Reshaping an antibody against cytochrome c

The surface this antibody Fv covers on cytochrome c from Gammaproteobacteria is mostly loop, rich in proline, glycine and nonpolar side chains, with two basic residues on adjoining helices. All structures and outcomes here are computed, not measured.

Target sequence: MNKILTLVLTLFGTVLAPTTAWSKDDPAAGAQLYTVHCTACHGANRAGIPPTFPALTDVAKRLQPAQIKEKISKGGGLMPPFSQLSAQEIDNLASYLAK

Starting antibody: VH: QVQLQQSGAELAKPGASVNLSCKASGYTFTSSYIHWVKQRPGQGLEWIGYIYPDDGMISYNQQFKDKATLTADKSSSTAYMQLSRLTYEDSSVYYCARLFSYGGSLVFYIDVWGTGTTVTVSS VL: DVLMTQIPLSLPVSLGDQASISCRSSQNLNPGIGALGLEWYLQKPGQSPKLLIYKGSNRFSGVPDRFSGSGSGTDFTLKISRVEAEDLGVYYCFQGLHNPFTFGSGTKLEIK

The two are predicted to dock like this:
């Protein structure tokens, strides 16, 4: 009567080595971060108020991914640093901005 | 004490070029924008453009894009403006000014102005 | 271009008077960030401009409390509660948000 429950527990314990949070950026999570942190200056449409607040609609054509991440983490000019964001959060935000 | 020291008066002929300097002291030169502003005698203020010395990013007023060339030298903490193809309409006082930005909140303003450089274009 | 219209262009006063200077922008500068980039300057004869007010209503360090800025949207006002001799000169409003950045035409505060 209990053999099926024992097999389910052993299968459940051995296969689910996590492969998740280590593998890829998440642009959907990046879009949520953008809404919270970026829209006040860059706008929901990413149009900004150039040159004071640059448009971000073409940022991937102007900057390499590493430069985008560095701008977010360190700031520059009028843009404050976002030192409260984790490296993964910055990666997610940069992947959203690349779209 | 934050200061912007501007170069001395310039007398030039029509068609010539002049190079104006703005030496910064009392702060980290690469951390603030330097703006340039024109004032004709007895008249108002016109924004020419700015340079961000950290990365050399420049923005011009379109009216001045073929007149003014902005540069910055990090090693001497000096911003430069070259005015080219001078005409009598270029006779003015030219100011440099620092844009301060306040970390931790979105606040910025032009807080320090140089004493101005008078350019006189005369034949 | 964002046009900054100042009224009046000339403001004769007696010492101790209240003075009021209006500045209107041709478009709303940015409703999402208040009056960021809106500044007031005083230029005394033979001197460089000096910052009085930033972000529409904040007094710069060392500016006397008889100076106040107010307004939003397109309409901004600088007030001097009691004019002193050191307040005489030309006042400019300025927007530093939209290229080209633009100054008002100036208001000359002078003795009657």
């Amino acid at each position: 009567m209990n053999k099926i429950l024992t097999l389910v527990l052993t299968l459940f314990g051995t296969v689910l080595a996590p492969t998740t949070a280590w593998s890829k950026d998440d642009p959907a999570a990046g879009a949520q971060l953008y809404t919270v942190h970026c829209t006040a200056c860059h706008g929901a449409n990413r149009a900004g108020i150039p040159p004071t607040f640059p448009a971000l609609t073409d940022v991937a054509k102007r900057l390499q991914p590493a430069q985008i991440k560095e701008k977010i983490s360190k700031g520059g000019g009028l843009m404050p640093p976002f030192s409260q964001l984790s490296a993964q959060e910055i990666d997610n935000l940069a992947s959203y901005l690349a779209k | 004490q934050v200061q912007l020291q501007q170069s001395g008066a310039e007398l030039a002929k029509p068609g010539a070029s002049v190079n104006l300097s703005c030496k910064a002291s009392g702060y980290t030169f690469t951390s603030s924008y330097i703006h340039w502003v024109k004032q004709r005698p007895g008249q108002g203020l016109e924004w020419i453009g700015y340079i961000y010395p950290d990365d050399g990013m420049i923005s011009y007023n379109q009216q001045f894009k073929d007149k003014a060339t902005l540069t910055a030298d990090k090693s001497s903490s000096t911003a430069y403006m070259q005015l080219s193809r001078l005409t009598y309409e270029d006779s003015s006082v030219y100011y440099c000014a620092r844009l301060f930005s306040y970390g931790g909140s979105l606040v910025f303003y032009i807080d320090v102005w140089g004493t101005g450089t008078t350019v006189t274009v005369s034949s | 271009d964002v046009l900054m219209t100042q009224i009046p262009l000339s403001l004769p006063v007696s010492l101790g008077d209240q003075a009021s200077i209006s500045c209107r922008s041709s478009q709303n500068l940015n409703p999402g960030i208040g009056a960021l980039g809106l500044e007031w300057y005083l230029q005394k004869p033979g001197q460089s401009p000096k910052l009085l007010i930033y972000k529409g209503s904040n007094r710069f360090s060392g500016v006397p409390d008889r100076f106040s800025g107010s307004g939003s949207g397109t309409d901004f006002t600088l007030k001097i509660s009691r004019v002193e001799a050191e307040d005489l000169g030309v006042y400019y409003c300025f927007q530093g948000l939209h290229n080209p950045f633009t100054f008002g035409s100036g208001t000359k505060l002078e003795i009657k």

Numbering is sequential along each chain, not by an antibody scheme. Each mutant is compared with the parent sequence, the best design up to that point.

What's the verdict on light-chain I33N+N99S?

Prediction: Favourable, with better computed binding. The starting antibody has no reliably modelled position on the target, but this mutant does. In CDR-L1, light-chain N33 rests against target A40 and F53 and hydrogen-bonds to the A40 backbone, which an isoleucine side chain cannot do. In CDR-L3, light-chain S99 meets target P51. Either swap could be responsible, and both are kept.

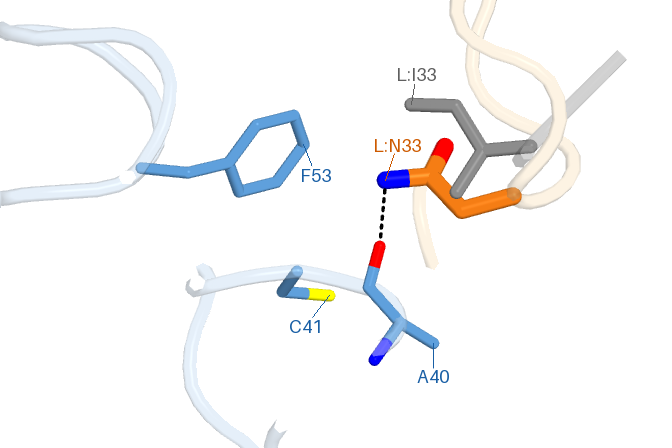
Light-chain I33N with target A40, C41 and F53, showing the old side chain in gray, the new in orange and the target in blue. Dashes in these pictures mark polar contacts in a single prediction; a bond that most other predictions lack is treated as absent in the text.

What is the net effect of heavy-chain D55N+F108L?

Prediction: A large net loss in expected binding, so neither swap stays. In the parent sequence, heavy-chain D55 (CDR-H2) forms a salt bridge with target K71, and heavy-chain F108 (CDR-H3) lies against target L78. Losing the charge or the ring may matter, but the mutant cannot be placed reliably enough to tell.

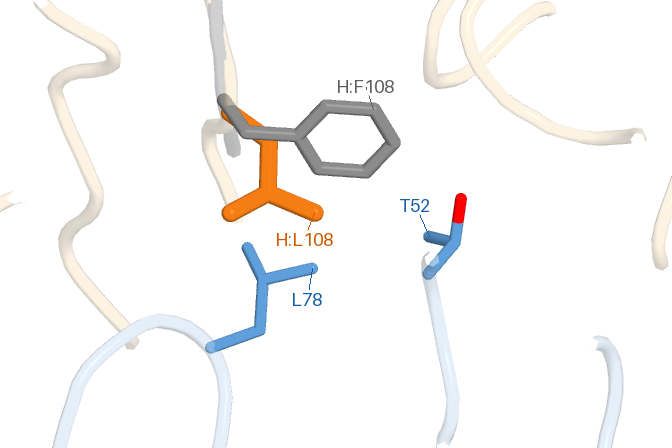
Heavy-chain F108L, overlaid on the parent's pose, with target T52 and L78.

Which tag fits heavy-chain G103P plus light-chain P31Y: better, worse or tie?

Prediction: Tie, and the parent sequence stands. Light-chain P31 only grazes target I49 and F53, whereas tyrosine packs against both and hydrogen-bonds to the target C41 backbone. Heavy-chain P103 skims target residues 77 to 81, and heavy-chain G104 gains a backbone bond to target L78. Losses may offset these gains: light-chain N33 gives up its hydrogen bond, and light-chain L97 leaves target F53.

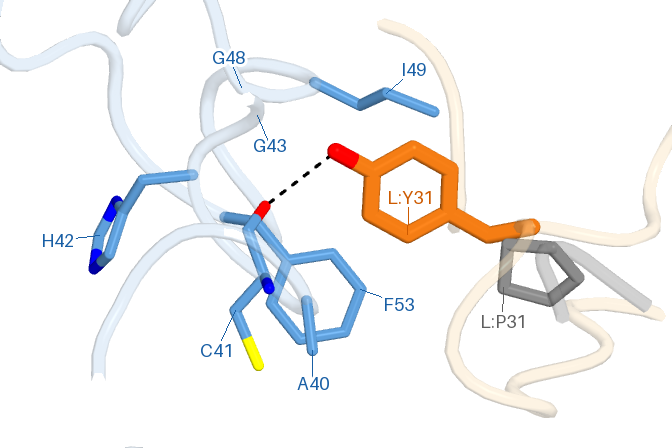
Light-chain P31Y with target C41, I49 and F53.

Which way does binding move with heavy-chain Y50V+F108K plus light-chain P31Y+A35L?

Prediction: Upward, as modelled binding improves. Heavy-chain V50 keeps contact with target P51 without tyrosine's hydrogen bond, and the long heavy-chain K108 reaches target T52 as well as L78. Light-chain Y31 again bonds to target C41, while light-chain L35 offers target F53 a larger nonpolar group. Hydrogen bonds to target G77 also rearrange. No swap can be credited alone, and all four carry forward.

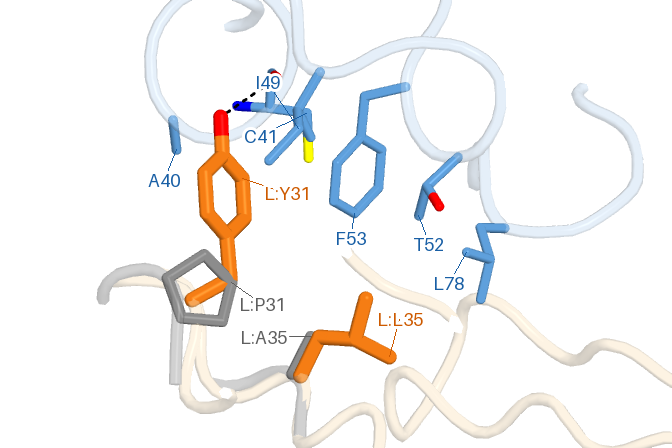
Light-chain P31Y+A35L with target C41, I49, F53 and L78.

Is heavy-chain S101M plus light-chain F101L a poorer binder than the parent sequence?

Prediction: Yes, it is expected to be far poorer, and it is dropped. Heavy-chain S101 sits against target G77 and L78, and light-chain F101 against target P51. Methionine may crowd the first site, or leucine cover the second less well, but no dependable complex emerges to show this.

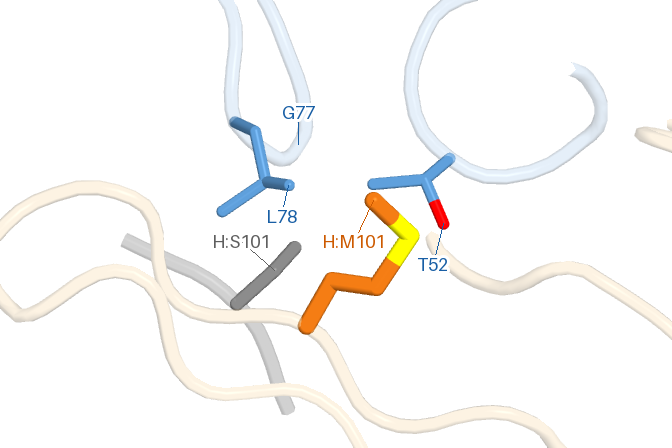
Heavy-chain S101M with target T52, G77 and L78.

Is binding impaired by heavy-chain G103P plus light-chain G32K?

Prediction: Not at all; computed binding is enhanced, and both swaps stay. Proline has no backbone NH, and heavy-chain 103 loses its bond to target G77. However, heavy-chain Y52 now bonds to that backbone, and heavy-chain G104 to that of target L78. Light-chain K32 brushes target T39, A40 and G43, where glycine makes no lasting contact. Proline may help by stiffening CDR-H3, though its earlier pairing only ties.

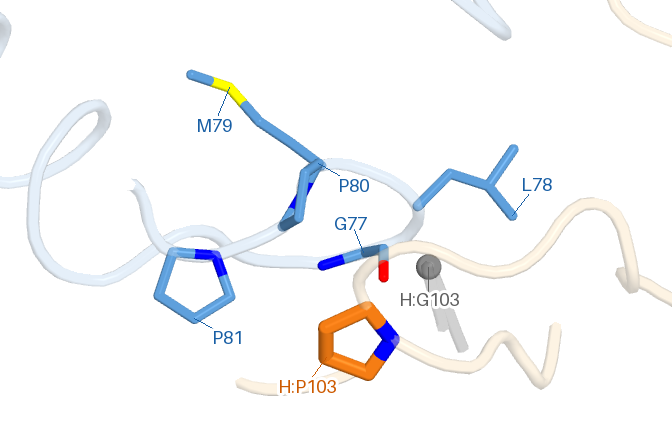
Heavy-chain G103P with target G77 through P81.

What's the verdict on heavy-chain V50A+M57P+P103D plus light-chain Y31F?

Prediction: Unfavourable, with much weaker modelled binding, so the parent sequence remains. Lacking the hydroxyl, light-chain F31 loses the bond to target C41. Heavy-chain A50 still meets target P51, and heavy-chain P57 leans on target R62. Heavy-chain D103 bonds to target G77, but heavy-chain Y52 no longer does. The missing hydroxyl is one plausible cause among several.

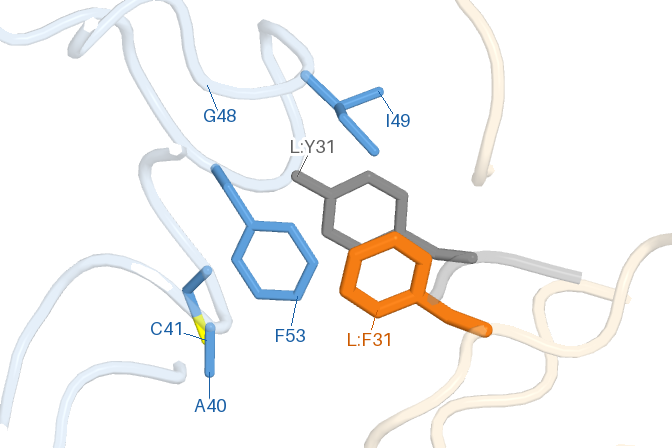
Light-chain Y31F with target C41, I49 and F53.

What is the net effect of heavy-chain Y52G+S105R?

Prediction: A net loss in computed binding, and both swaps are discarded. Glycine removes the side chain that bonds to target G77, while heavy-chain R105, like serine, merely grazes target L78. The salt bridge from heavy-chain D55 to target K71 and the bond from heavy-chain G104 to target L78 also vanish, suggesting wider loosening.

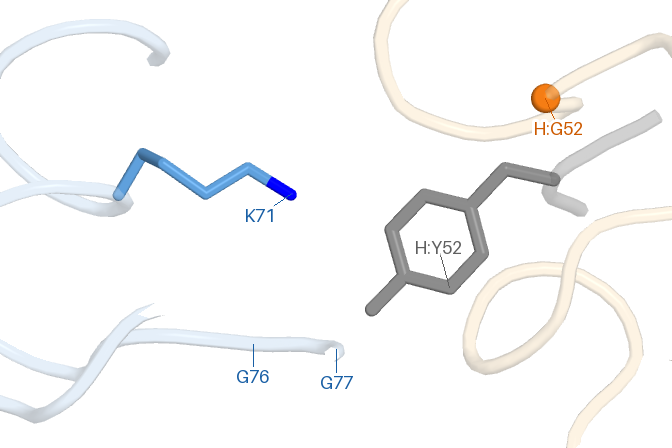
Heavy-chain Y52G with target K71, G76 and G77.

Is heavy-chain V50Y+S101A better, worse or a tie?

Prediction: Worse, so it is set aside. Heavy-chain Y50 regains its bond to the target P51 backbone, and heavy-chain A101 keeps serine's contacts with target G77 and L78. Heavy-chain D55 stops packing against target K71, but the contacts offer no clear explanation.

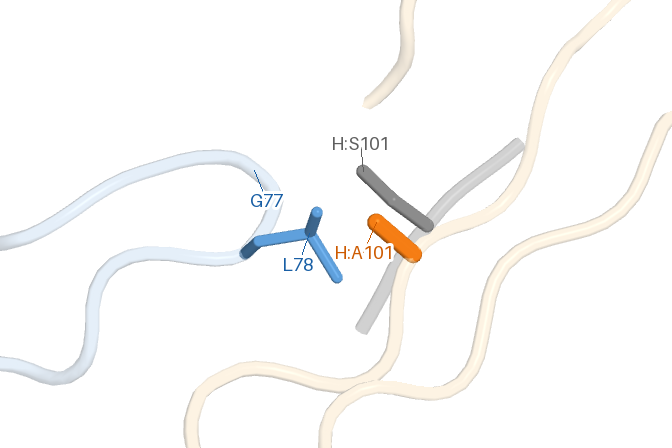
Heavy-chain S101A with target G77 and L78.

In which direction does heavy-chain G104R+V107T move binding?

Prediction: Upward, with stronger binding expected, and both swaps are adopted. Heavy-chain 104 loses its backbone bond to target L78, which heavy-chain 107 still only brushes. Yet heavy-chain P103 now settles against target L78, M79 and P80, so the benefit may come indirectly from the shape of CDR-H3.

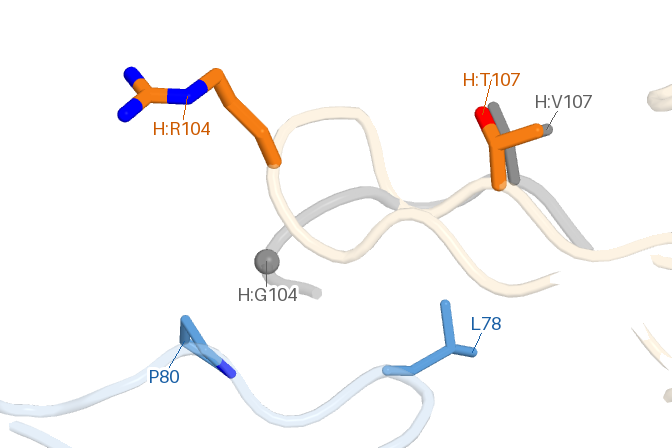
Heavy-chain G104R+V107T with target L78 and P80.

Does heavy-chain Y102S plus light-chain F60A make a poorer binder?

Prediction: No, a roughly equivalent one in the model, and the parent sequence is retained. Heavy-chain 102 skims target L78 either way, and light-chain 60 (CDR-L2) has no lasting target contact. Neither ring appears to contribute much.

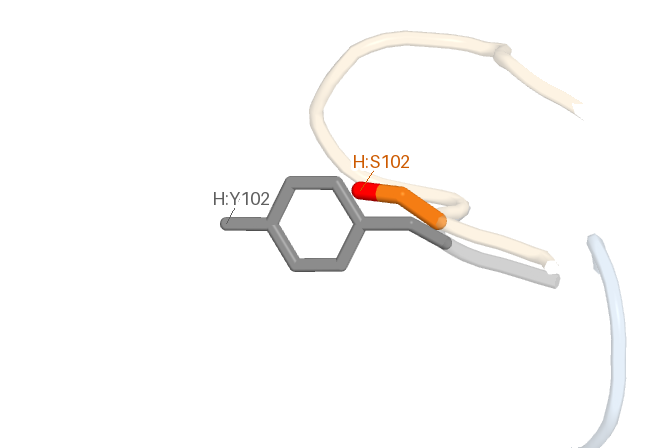
Close-up of heavy-chain Y102S.

Is binding impaired by heavy-chain Y33N+Y52H+S59P plus light-chain L35I?

Prediction: Yes, computed binding is severely impaired, and nothing is kept. In the parent sequence, these heavy-chain residues meet target P51 and G77, and light-chain L35 touches target F53 and L78. Shortening two tyrosines and constraining CDR-H2 with proline could disturb the fit, but without a credible complex the cause is unresolved.

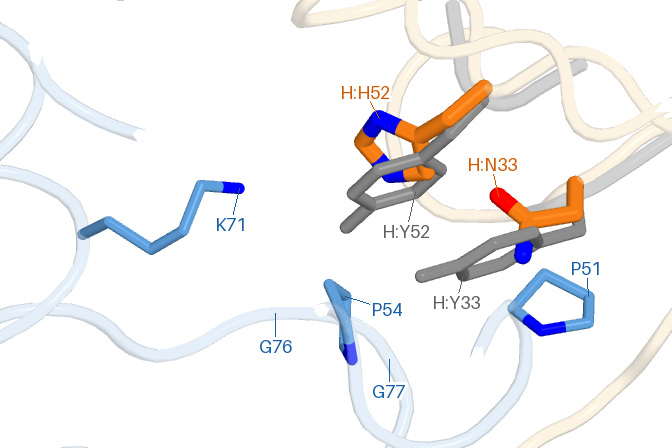
Heavy-chain Y33N+Y52H, overlaid on the parent's pose, with target P51, K71 and G77.

What's the verdict on heavy-chain M57L+Y102S plus light-chain G96S+F101M?

Prediction: Favourable, as modelled binding improves, and all four swaps enter the parent sequence. Heavy-chain 57 shifts from target P51 to P54 and R62, where branched leucine may fit well. Light-chain S96 turns a glancing contact with target T52 into a backbone hydrogen bond. Light-chain M101 still covers target P51, and heavy-chain S102 stays peripheral. The new contacts are plausible contributors, though neither is tested alone.

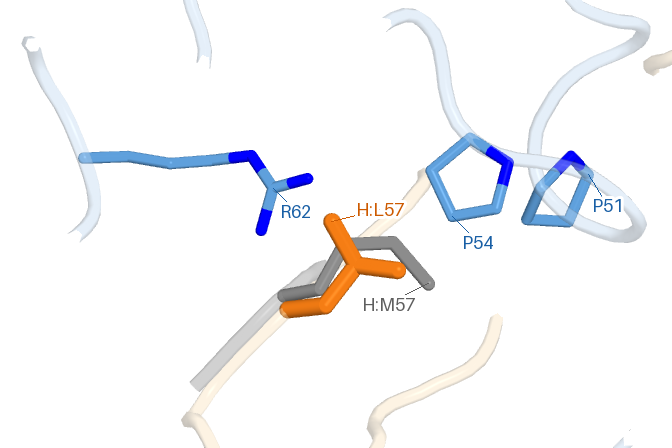
Heavy-chain M57L with target P51, P54 and R62.

What is the net effect of heavy-chain Y52T+S102Y plus light-chain K32N+N33V?

Prediction: A large net loss in expected binding, and the mutant is dropped. Heavy-chain T52, probably too short, loses the bond to target G77, while heavy-chain 102 remains marginal. Light-chain N32 loses lysine's faint contacts. Light-chain V33 gains packing against target C41 as light-chain Y31 loses it. The damage could come from either chain.

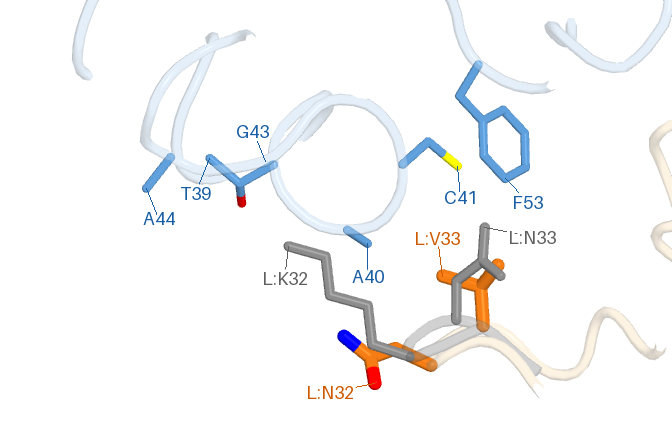
Light-chain K32N+N33V with target T39, A40, C41 and F53.

Better, worse or tie for heavy-chain Y52F+S59T+S101D plus light-chain L35F?

Prediction: Worse, leaving the parent sequence in place. Heavy-chain F52 touches target G76 but has no hydroxyl to bond to G77. Heavy-chain D101 puts a possibly costly charge against target G77 and L78, while heavy-chain T59 still meets target P51. Light-chain F35 spreads from target F53 to T52 and L78, so added contacts do not guarantee a gain.

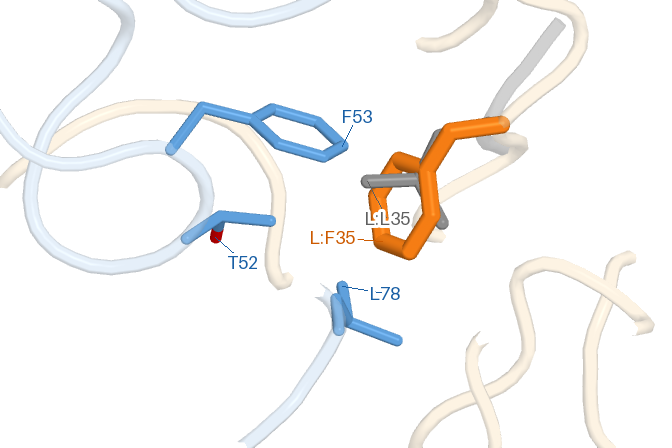
Light-chain L35F with target T52, F53 and L78.

The best design overall is the one completed by heavy-chain M57L+Y102S plus light-chain G96S+F101M. Its interface is confidently modelled, and it is predicted to bind far better than the start.

Final sequence: VH: QVQLQQSGAELAKPGASVNLSCKASGYTFTSSYIHWVKQRPGQGLEWIGVIYPDDGLISYNQQFKDKATLTADKSSSTAYMQLSRLTYEDSSVYYCARLFSSPRSLTKYIDVWGTGTTVTVSS VL: DVLMTQIPLSLPVSLGDQASISCRSSQNLNYKNGLLGLEWYLQKPGQSPKLLIYKGSNRFSGVPDRFSGSGSGTDFTLKISRVEAEDLGVYYCFQSLHSPMTFGSGTKLEIK

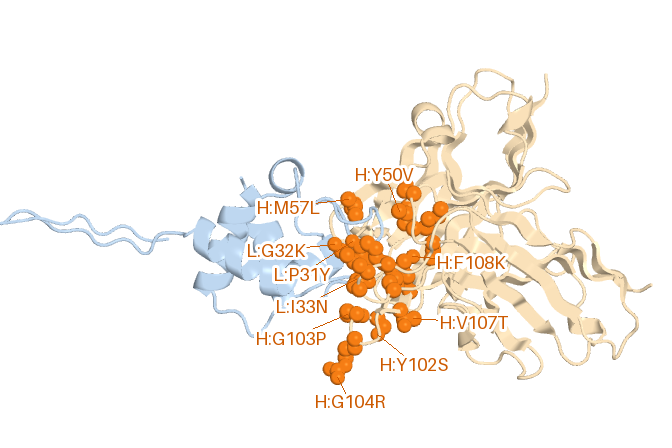
The final complex, with the target pale blue, the antibody pale orange and side chains that differ from the start as orange spheres.

What does this target want from a binder?

The predictions favour tyrosines that reach the target's backbone: light-chain Y31 to C41, and heavy-chain Y52 to G77. They also favour acids opposite its basic residues, with heavy-chain D54 and D55 pairing with target K71, and the latter also with target R62.

Close packing supplies the rest. Target P51 takes heavy-chain V50 and S59 and light-chain M101, target P54 takes heavy-chain L57, and target F53 takes light-chain Y31, N33 and L35. Around target L78, the favoured heavy-chain set is a small S101, a rigid P103 and a long K108.

Because swaps come in groups, the cautions are inferences: the predictions favour designs that avoid removing either tyrosine hydroxyl, neutralising heavy-chain D55, or putting bulk or charge at heavy-chain 101.